The target was the chromosomal replication initiator DnaA C-terminal domain-containing protein from Tannerella forsythia.

Target sequence: MKEWALVNRACRACGVSKEELLSNSRKRDVVVARQMLCYVLRKKGYAWQMCGRVVGRDHATAMHGARVFAEQLSLGETLTVHVWQAFEGANALIASAGDRTCSF

Starting nanobody (VHH), numbered sequentially rather than by an antibody scheme: QVQLVESGGGLVQPRGSLRLSCAASGFTSGIGIMSWYRQAPGKEREMVSTIFRRTGQLNYSDSVKGRFTISRDNAKNTVYLHMNSLKPEDTAVYYCNAVKGIEFPWGQGTQVTVSS

Predicted structure:
Amino acid sequence: MKEWALVNRACRACGVSKEELLSNSRKRDVVVARQMLCYVLRKKGYAWQMCGRVVGRDHATAMHGARVFAEQLSLGETLTVHVWQAFEGANALIASAGDRTCSF
Amino acid sequence: QVQLVESGGGLVQPRGSLRLSCAASGFTSGIGIMSWYRQAPGKEREMVSTIFRRTGQLNYSDSVKGRFTISRDNAKNTVYLHMNSLKPEDTAVYYCNAVKGIEFPWGQGTQVTVSS
């Protein structure tokens, strides 16, 4: 139940179907959706085996996917940040530490 | 092996301000993302603010945008949440979270209560 809601939320954030997410598709947006889902499931305390089961993969693939997502997010990779923001209901602001520029 | 300790929570009047602190200790090299989450009674834990350590990019949920500011002190391995214009709906336990590789440690939480 809880994991199904997270699957749907990830699908909406990434613009992919649940069928594509569970498939063998290697399209970038589908791969990113699986990786994001493993990342958010692990953050919520799901065991790696469960993360894998939710996306139709083994636990090692789930761990790798979550790591890749986290690395790309920390580096500010555009697609990764965009889908993560959509999932979390978040937006970047103009301010970083010490940044005073206005919205223009 | 990363330990996070939140502090600075308390009781505050509406429109008041608080500063929360999250001190990271242990093997802190390699932390790429730090976040504040909150959980009100009966609700899911939700993201409040996130800082991407390498780019410095700041992110805020729509509910706190313009009122809360996340900042960091790299020398102290500490992240702050500056909370202004507090409302009763901001009442929650606030949690610090870090991402280091595949490790996603959480702090113990600090209670923020905005009197109604």
């Amino acid at each position: 139940m809880k994991e199904w809601a997270l699957v749907n939320r990830a699908c909406r954030a990434c613009g992919v179907s649940k069928e594509e997410l569970l498939s063998n598709s290697r399209k970038r947006d589908v791969v990113v959706a699986r990786q994001m889902l493993c990342y958010v499931l692990r953050k919520k305390g799901y065991a790696w085996q469960m993360c894998g089961r939710v996306v139709g993969r083994d636990h090692a693939t789930a761990m790798h996917g979550a790591r890749v997502f986290a690395e790309q997010l920390s580096l500010g990779e555009t697609l990764t940040v965009h889908v993560w923001q959509a999932f979390e209901g978040a937006n970047a602001l103009i301010a970083s530490a010490g940044d005073r520029t206005c919205s223009f | 092996q990363v330990q996070l300790v939140e502090s600075g929570g308390g009781l505050v009047q509406p429109r008041g301000s608080l500063r929360l602190s999250c001190a990271a200790s242990g093997f802190t090299s390699g932390i790429g993302i730090m976040s504040w989450y909150r959980q009100a009674p009966g609700k899911e834990r939700e993201m409040v603010s996130t800082i991407f350590r390498r780019t410095g990019q700041l992110n805020y949920s729509d509910s706190v945008k313009g009122r809360f500011t996340i900042s960091r002190d790299n020398a102290k391995n500490t992240v702050y949440l500056h909370m202004n214009s507090l409302k009763p709906e901001d009442t929650a336990v606030y949690y610090c979270n870090a991402v280091k590789g595949i490790e996603f440690p959480w702090g113990q939480g600090t209670q923020v209560t905005v009197s109604s």

All structures and binding effects described here were computed, not measured.

The first step changed the binder's Phe52 to Tyr in CDR2 and Ile102 to Leu in CDR3, and was predicted to hurt binding greatly against the starting design, the initial reference. Phe52 had rested on target Leu73, Val81 and Trp84, whereas Tyr52 lost Trp84 as the pose shifted. Leu102 kept target Trp48 and Arg67 and added Ala66. A hydroxyl entering a hydrophobic patch seemed the likelier problem, although neither change was tested alone.

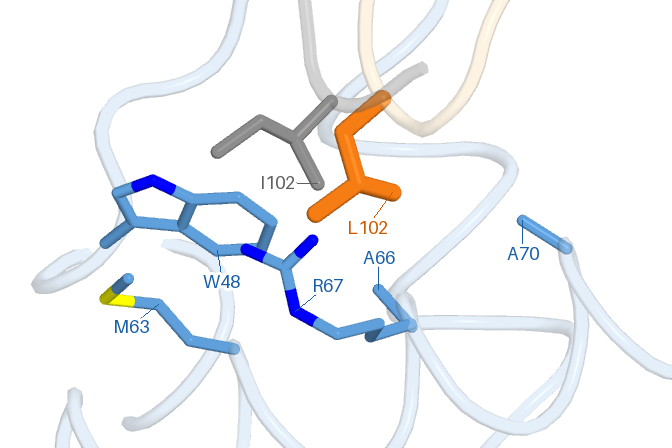
Ile102 to Leu near target Trp48, Ala66 and Arg67, with the old side chain gray, the new one orange and target residues blue. Only one of the repeated predictions is pictured each time, with dashes for its possible hydrogen bonds; only those that persist from model to model count as bonds in the text.

Checked in silico, Gly32 to Ala in CDR1 with Phe52 to Tyr looked like a large downgrade. Ala32, like the glycine, only grazed target Ser74. The pose moved, Tyr52 retained only target Leu73, and binder Met47 and Thr50 came off target Trp84. This repeat strengthened the inference that tyrosine suited the patch poorly.

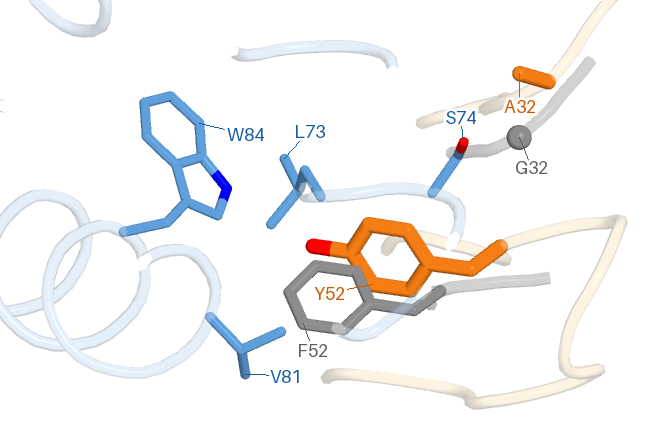
Phe52 to Tyr and Gly32 to Ala, with target Leu73, Ser74, Val81 and Trp84.

Carrying Gly56 to Glu in CDR2 and Val99 to Ile in CDR3, the binder was severely impaired in predicted binding relative to the reference. Gly56 had made no lasting contact, while Val99 had leaned on target Tyr39. The variant could not be placed reliably, so no contacts were available to distinguish an effect of the new charge from one of the longer branched side chain.

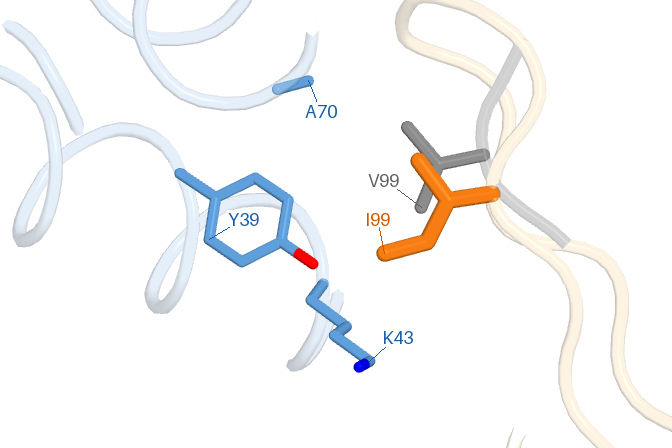
Val99 to Ile, with target Tyr39, Lys43 and Ala70.

Arg54 to Tyr with Thr55 to Asn, both in CDR2, seemed to diminish modelled affinity. Tyr54 lay against target Leu75 and the loop residue Gly76, where the arginine had only skimmed the surface, but Asn55 gave up the threonine's contact with Leu75. The new ring may not have made up for that loss or for the missing positive charge.

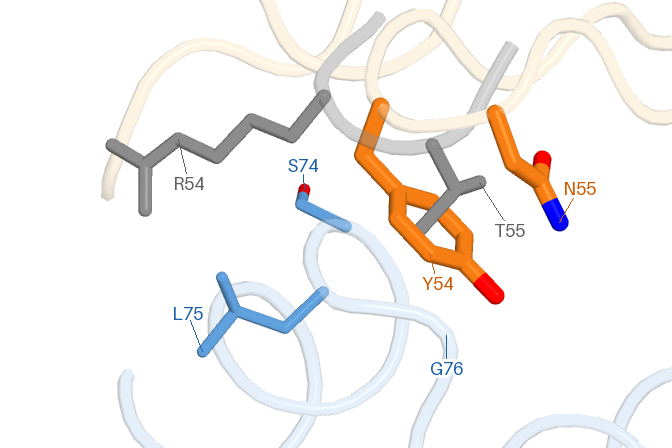
Arg54 to Tyr and Thr55 to Asn, with target Ser74, Leu75 and Gly76.

Changing Gly56 to Asp and, in CDR3, Phe104 to Glu was predicted to hurt binding badly. The binder's phenyl ring had covered Tyr39, Arg42 and Lys43 on a target helix. Glu104 replaced this packing with a salt bridge to Lys43, and Asp56 merely brushed target Leu93. The pose shifted, breaking hydrogen bonds from framework Tyr60 and Asp62 to target Asn91. Charge pairing appeared a poor substitute for the ring.

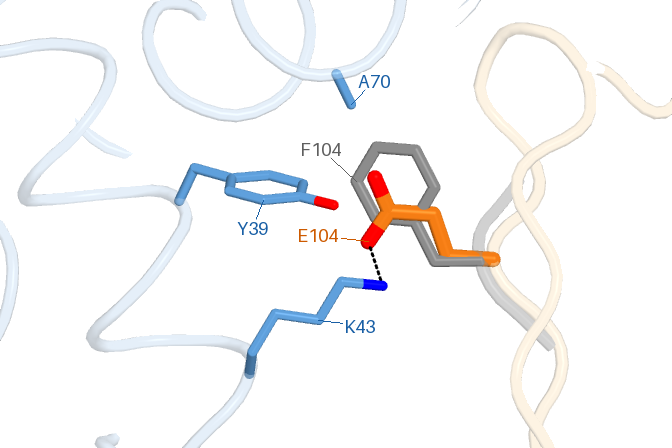
Phe104 to Glu near target Tyr39, Lys43 and Ala70, with the old binder superposed on the new pose.

In silico, Gly32 to Ala with Phe104 to Arg looked like a major downgrade. No trustworthy pose emerged. Binder position 32 had hardly engaged the target, whereas an arginine at 104 would both remove the aromatic packing and bring positive charge toward target Arg42 and Lys43, a plausible but unisolated cause.

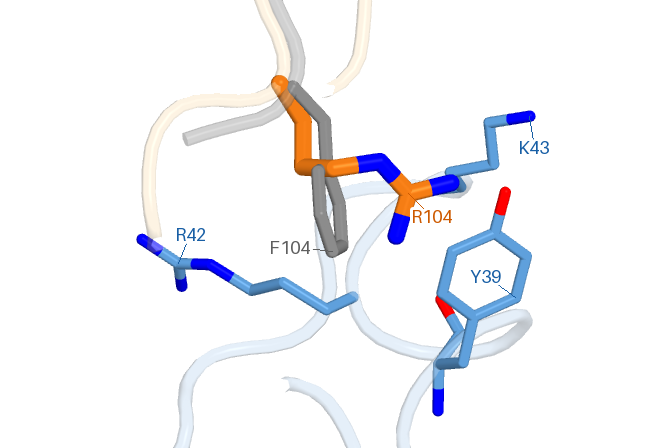
Phe104 to Arg near target Tyr39, Arg42 and Lys43, with the variant superposed on the earlier design's pose.

With Gly32 to Tyr and Gly56 to Lys, the binder was improved in predicted binding and became the new reference. Direct contacts did not explain this: Tyr32 still only grazed target Ser74, and Lys56 had no stable partner. Nearby, however, binder Arg54 gained a salt bridge to target Glu71 and a hydrogen bond to Ser74, and binder Asn59 met target Asn91. Replacing the flexible glycines may have helped to position the loops.

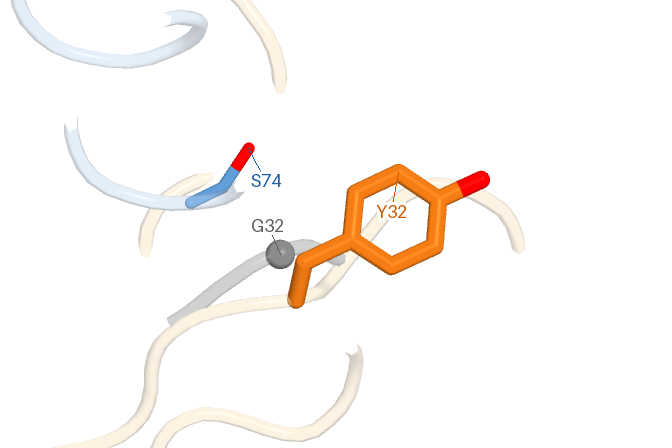
Gly32 to Tyr, with target Ser74.

Arg54 to Tyr with Phe104 to Leu seemed to diminish computed affinity sharply. The variant's placement was uncertain. The changes removed both the arginine that had bonded to target Glu71 and Ser74 and the ring that had covered target Tyr39, Arg42 and Lys43. Leucine is hydrophobic but lacks a flat aromatic face, which may have mattered on this helix.

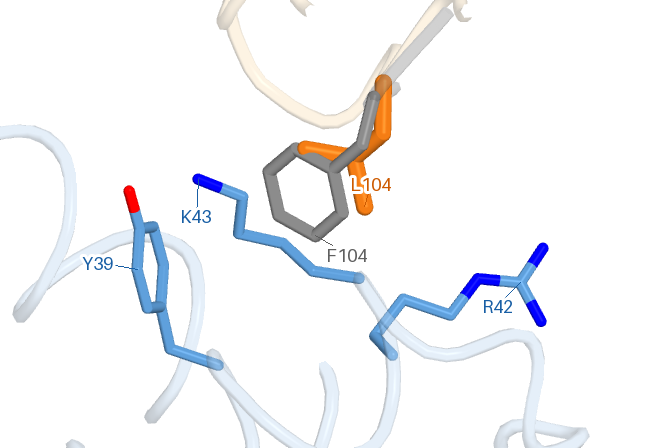
Phe104 to Leu near target Tyr39, Arg42 and Lys43, with the variant overlaid on the earlier design's pose.

The Thr55 to Tyr and Asn59 to Phe changes in CDR2 were predicted to be about neutral for binding and were not kept. Tyr55 settled on target Leu75, Gly76 and Val81, where threonine had made only glancing contact. Phe59 spread over a target surface including Val81, Trp84 and Gln85, but could not supply the asparagine's hydrogen bonds to Gln85 and the Ala92 backbone. Binder Arg54 also lost its polar bonds, so added packing and lost bonding may have cancelled out.

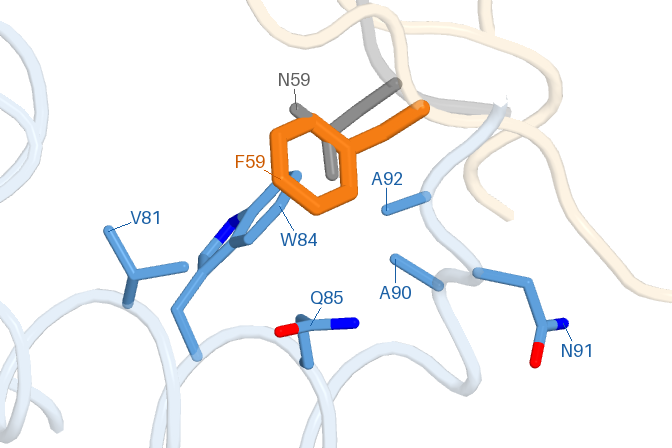
Asn59 to Phe, with target Val81, Trp84, Gln85 and Ala90 through Ala92.

Evaluated computationally, Lys56 to Asn with Leu58 to Ile in CDR2 looked like a steep downgrade. Ile58 preserved the backbone hydrogen bond to target Leu93 but lost the leucine's packing against it, and binder Met47 left target Ala90. Asn56 only just reached target Ala95. Either the different branching at position 58 or an indirect effect of losing the lysine could have been responsible.

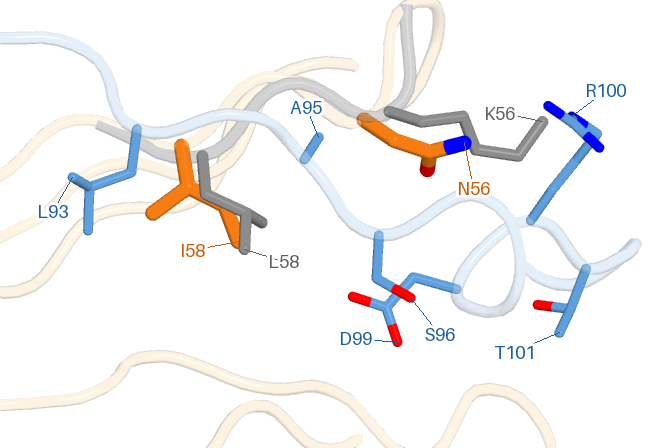
Leu58 to Ile and Lys56 to Asn, with target Leu93, Ala95, Ser96 and Asp99.

Carrying Tyr32 to Gly and Asn59 to Asp, the binder was heavily impaired in modelled binding compared with the reference. Asp59 kept target Trp84, Gln85 and Asn91 but lost the hydrogen bond to the Ala92 backbone. Position 32 remained marginal, yet binder Arg54 lost its bonds to target Glu71 and Ser74. Those bonds had arrived with Tyr32, suggesting that it supported them indirectly, although the aspartate's share of the outcome was unresolved.

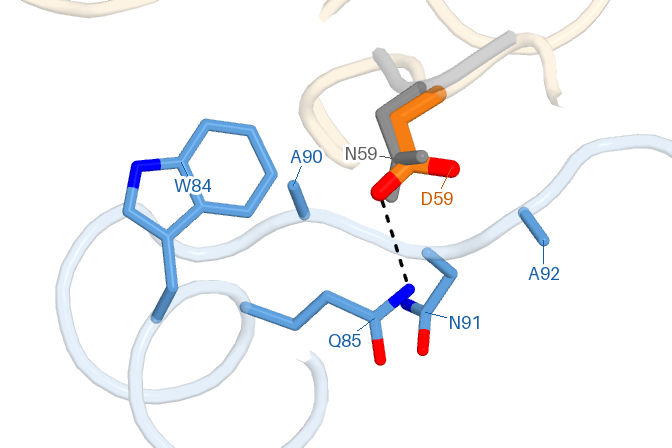
Asn59 to Asp, with target Trp84, Gln85, Asn91 and Ala92.

Tyr32 to Arg with Phe52 to Leu appeared to reduce predicted affinity greatly. Arg32 made fuller contact with target Ser74, but binder Arg54 lost its hydrogen bond there. Leu52 held target Leu73 and no longer reached Trp84, suggesting that the smaller side chain could not span these helical residues as phenylalanine had.

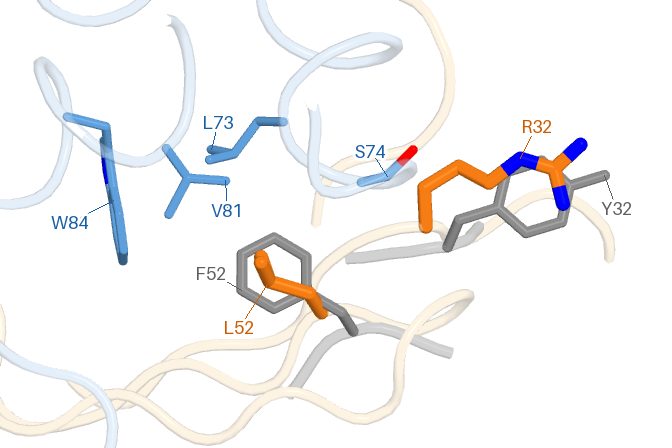
Phe52 to Leu and Tyr32 to Arg, with target Leu73, Ser74, Val81 and Trp84.

The CDR3 changes Asn97 to Asp and Phe104 to Trp were computed to hurt binding severely. Locally, both looked attractive: Asp97 turned a hydrogen bond with target Lys43 into a salt bridge, and Trp104 added target Trp48 to the phenylalanine's contacts. However, the pose shifted and binder Arg54 detached from target Glu71 and Ser74. Accommodating the larger ring or the new charge may have compromised the overall fit.

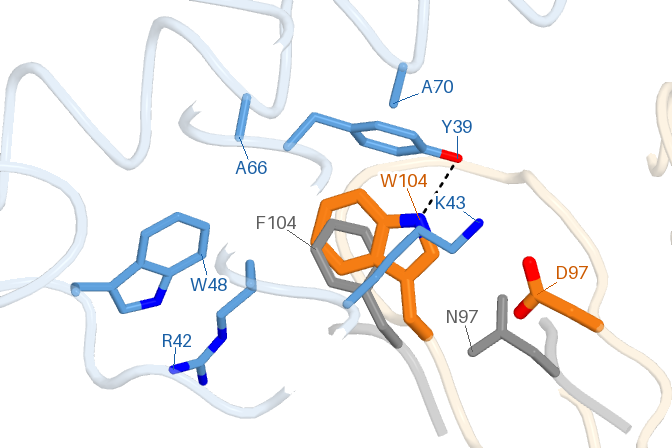
Phe104 to Trp and Asn97 to Asp, with target Tyr39, Arg42, Lys43 and Trp48.

Checked in silico, Phe52 to Ser with Asn59 to Asp looked like a large downgrade. No dependable pose was obtained. A small polar serine would be unlikely to replace the ring's packing on target Leu73 and Trp84, and aspartate lacks the hydrogen-bond donor that the asparagine had offered to the target's Ala92 backbone.

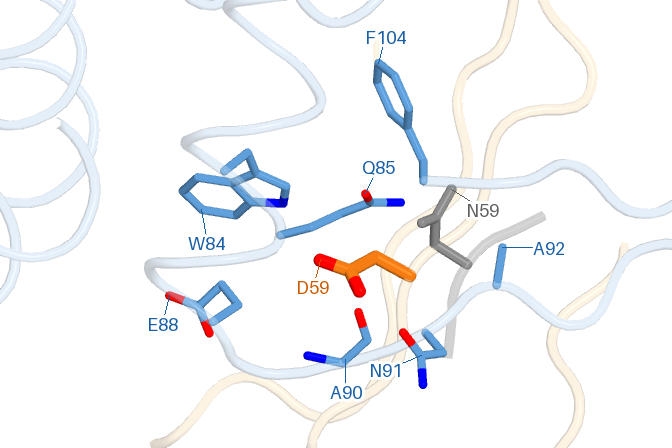
Asn59 to Asp, with target Trp84, Gln85, Glu88, Asn91 and Ala92.

With Thr50 to Lys and Asn59 to Ser in CDR2, the binder was far weaker than the reference in predicted binding. Both original residues had touched target Trp84, and the variant could not be positioned with confidence. A long, charged lysine may have crowded that tryptophan, while serine may have been too short to reach the asparagine's partners.

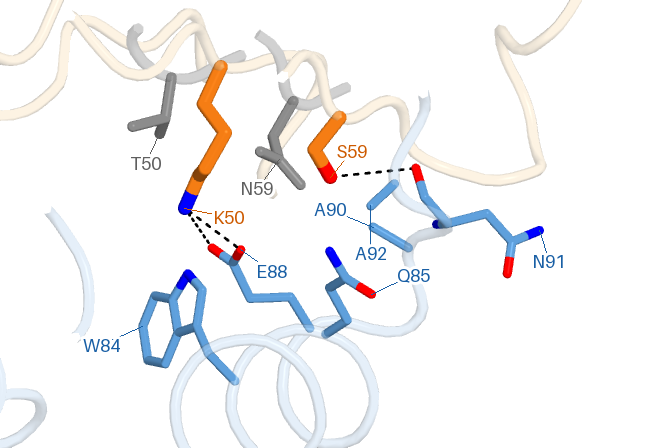
Asn59 to Ser and Thr50 to Lys, with target Trp84, Gln85 and Glu88.

Val99 to His with Ile102 to Leu seemed to enhance predicted affinity, and this variant became the reference. Where valine had only touched target Tyr39, His99 hydrogen-bonded to Tyr39 and Lys43 and packed against both of them and Trp84. A polar ring plausibly suited this mix of aromatic and charged groups. Leu102 kept target Trp48 and Arg67 and added Tyr39 and Ala66. The pose shifted, and binder Tyr32 now hydrogen-bonded to target Tyr39 and lay on Leu73 and Ser74. Neither change could be credited alone.

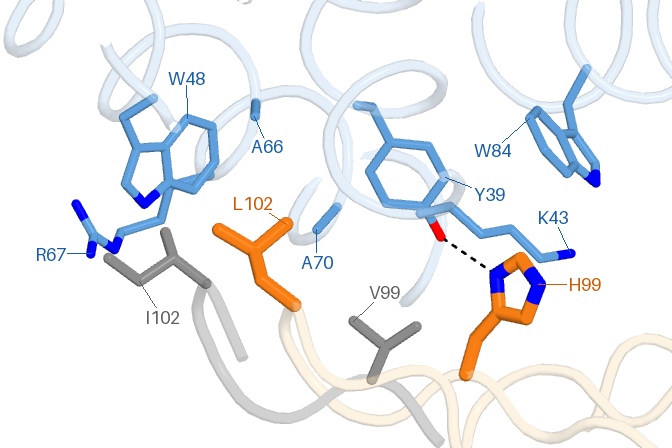
Ile102 to Leu and Val99 to His, with target Tyr39, Lys43, Trp48, Ala66, Arg67 and Trp84.

Changing Asn97 to Gly and Leu102 to Met was predicted to hurt binding greatly. Gly97 lost the asparagine's hydrogen bond to target Lys43, and Met102 exchanged target Arg67 for Arg42. Binder Tyr32 and Phe52 both left target Leu73, and Tyr32 lost its bond to target Tyr39. The more flexible CDR3 residues may have loosened the interface beyond their own sites.

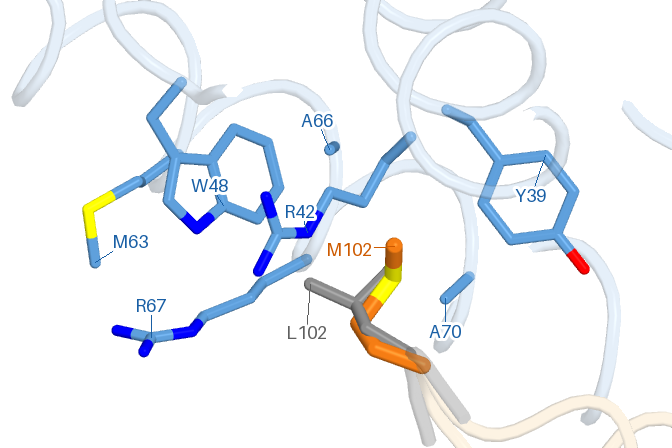
Leu102 to Met, with target Tyr39, Arg42, Trp48, Ala66 and Arg67.

In silico, Phe52 to Gln with Arg54 to Phe looked like a downgrade. Phe52 had sat against target Leu73, Val81, Trp84 and Gln85, all of which Gln52 only skimmed. In a shifted pose, Phe54 touched target Ser74 in place of the arginine's Leu75, and binder Gln57 gained a hydrogen bond to target Gln85. These additions apparently did not offset the weaker hydrophobic packing.

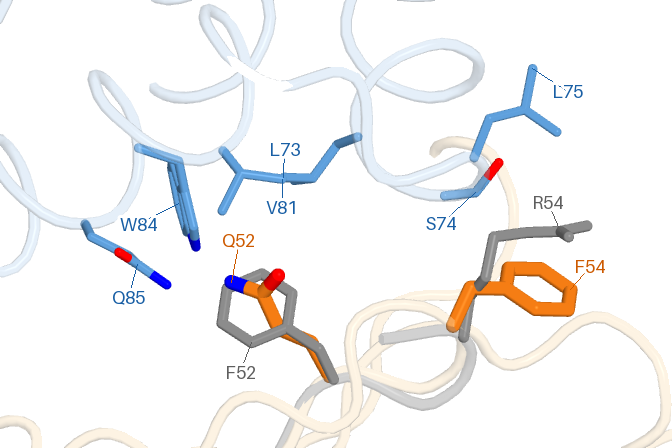
Phe52 to Gln and Arg54 to Phe near target Leu73, Ser74, Leu75, Val81 and Trp84, with the old binder superposed on the new pose.

Carrying Ser35 to Leu in CDR1 and Asn59 to Asp, the binder was essentially unchanged in predicted binding, and the reference was retained. Ser35 had scarcely reached target Glu88, whereas Leu35 packed against target Trp84. Asp59 stayed on target Gln85 but lost the hydrogen bonds to its backbone and to Glu88, as expected when an amide becomes a carboxylate. The hydrophobic gain may have balanced these losses.

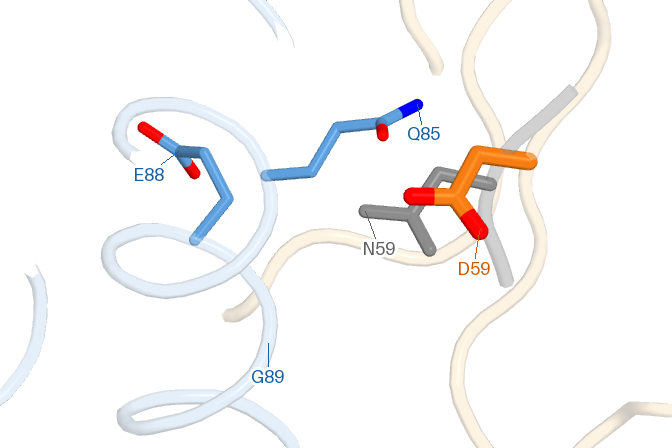
Asn59 to Asp, with target Gln85, Glu88 and Gly89.

The best design overall carried Gly32 to Tyr, Gly56 to Lys, Val99 to His and Ile102 to Leu. It was predicted to bind far better than the starting nanobody, with a confidently modelled interface.

Final sequence: QVQLVESGGGLVQPRGSLRLSCAASGFTSGIYIMSWYRQAPGKEREMVSTIFRRTKQLNYSDSVKGRFTISRDNAKNTVYLHMNSLKPEDTAVYYCNAHKGLEFPWGQGTQVTVSS

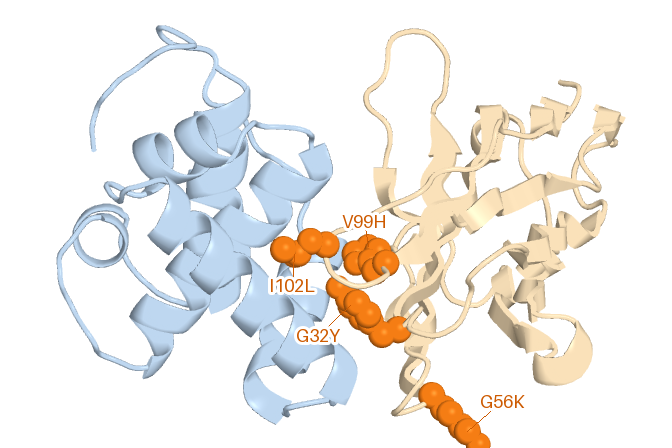
The final complex, with the target pale blue, the binder pale orange and side chains that differ from the start shown as orange spheres.

Taken together, the predictions favored a binder that engaged two helical surfaces of the target, although the paired changes left individual preferences as inferences. Around target Tyr39, Arg42 and Lys43, they favored a phenyl ring at binder position 104, a hydrogen-bonding histidine at 99, and neutral partners for Lys43 in binder Asn97 and framework Tyr37. Binder Leu102 extended the hydrophobic contact to target Trp48 and Ala66. Over target Leu73, Val81 and Trp84, they favored phenylalanine at binder position 52, with binder Tyr32 linking the two surfaces. The binder's polar Thr50 and Asn59 bonded to target Glu88, although position 59 tolerated replacement when packing was added. Lysine was retained at binder position 56 without a contact to explain it.

The predictions disfavored every variant that replaced binder Phe52, Phe104 or Asn97, as well as those with an acidic residue at 56 or lysine at 50. They also gave no support to pairing target Lys43 with an acid at binder position 97 or 104, favoring instead designs that surrounded it with well-fitted rings and neutral hydrogen-bond partners.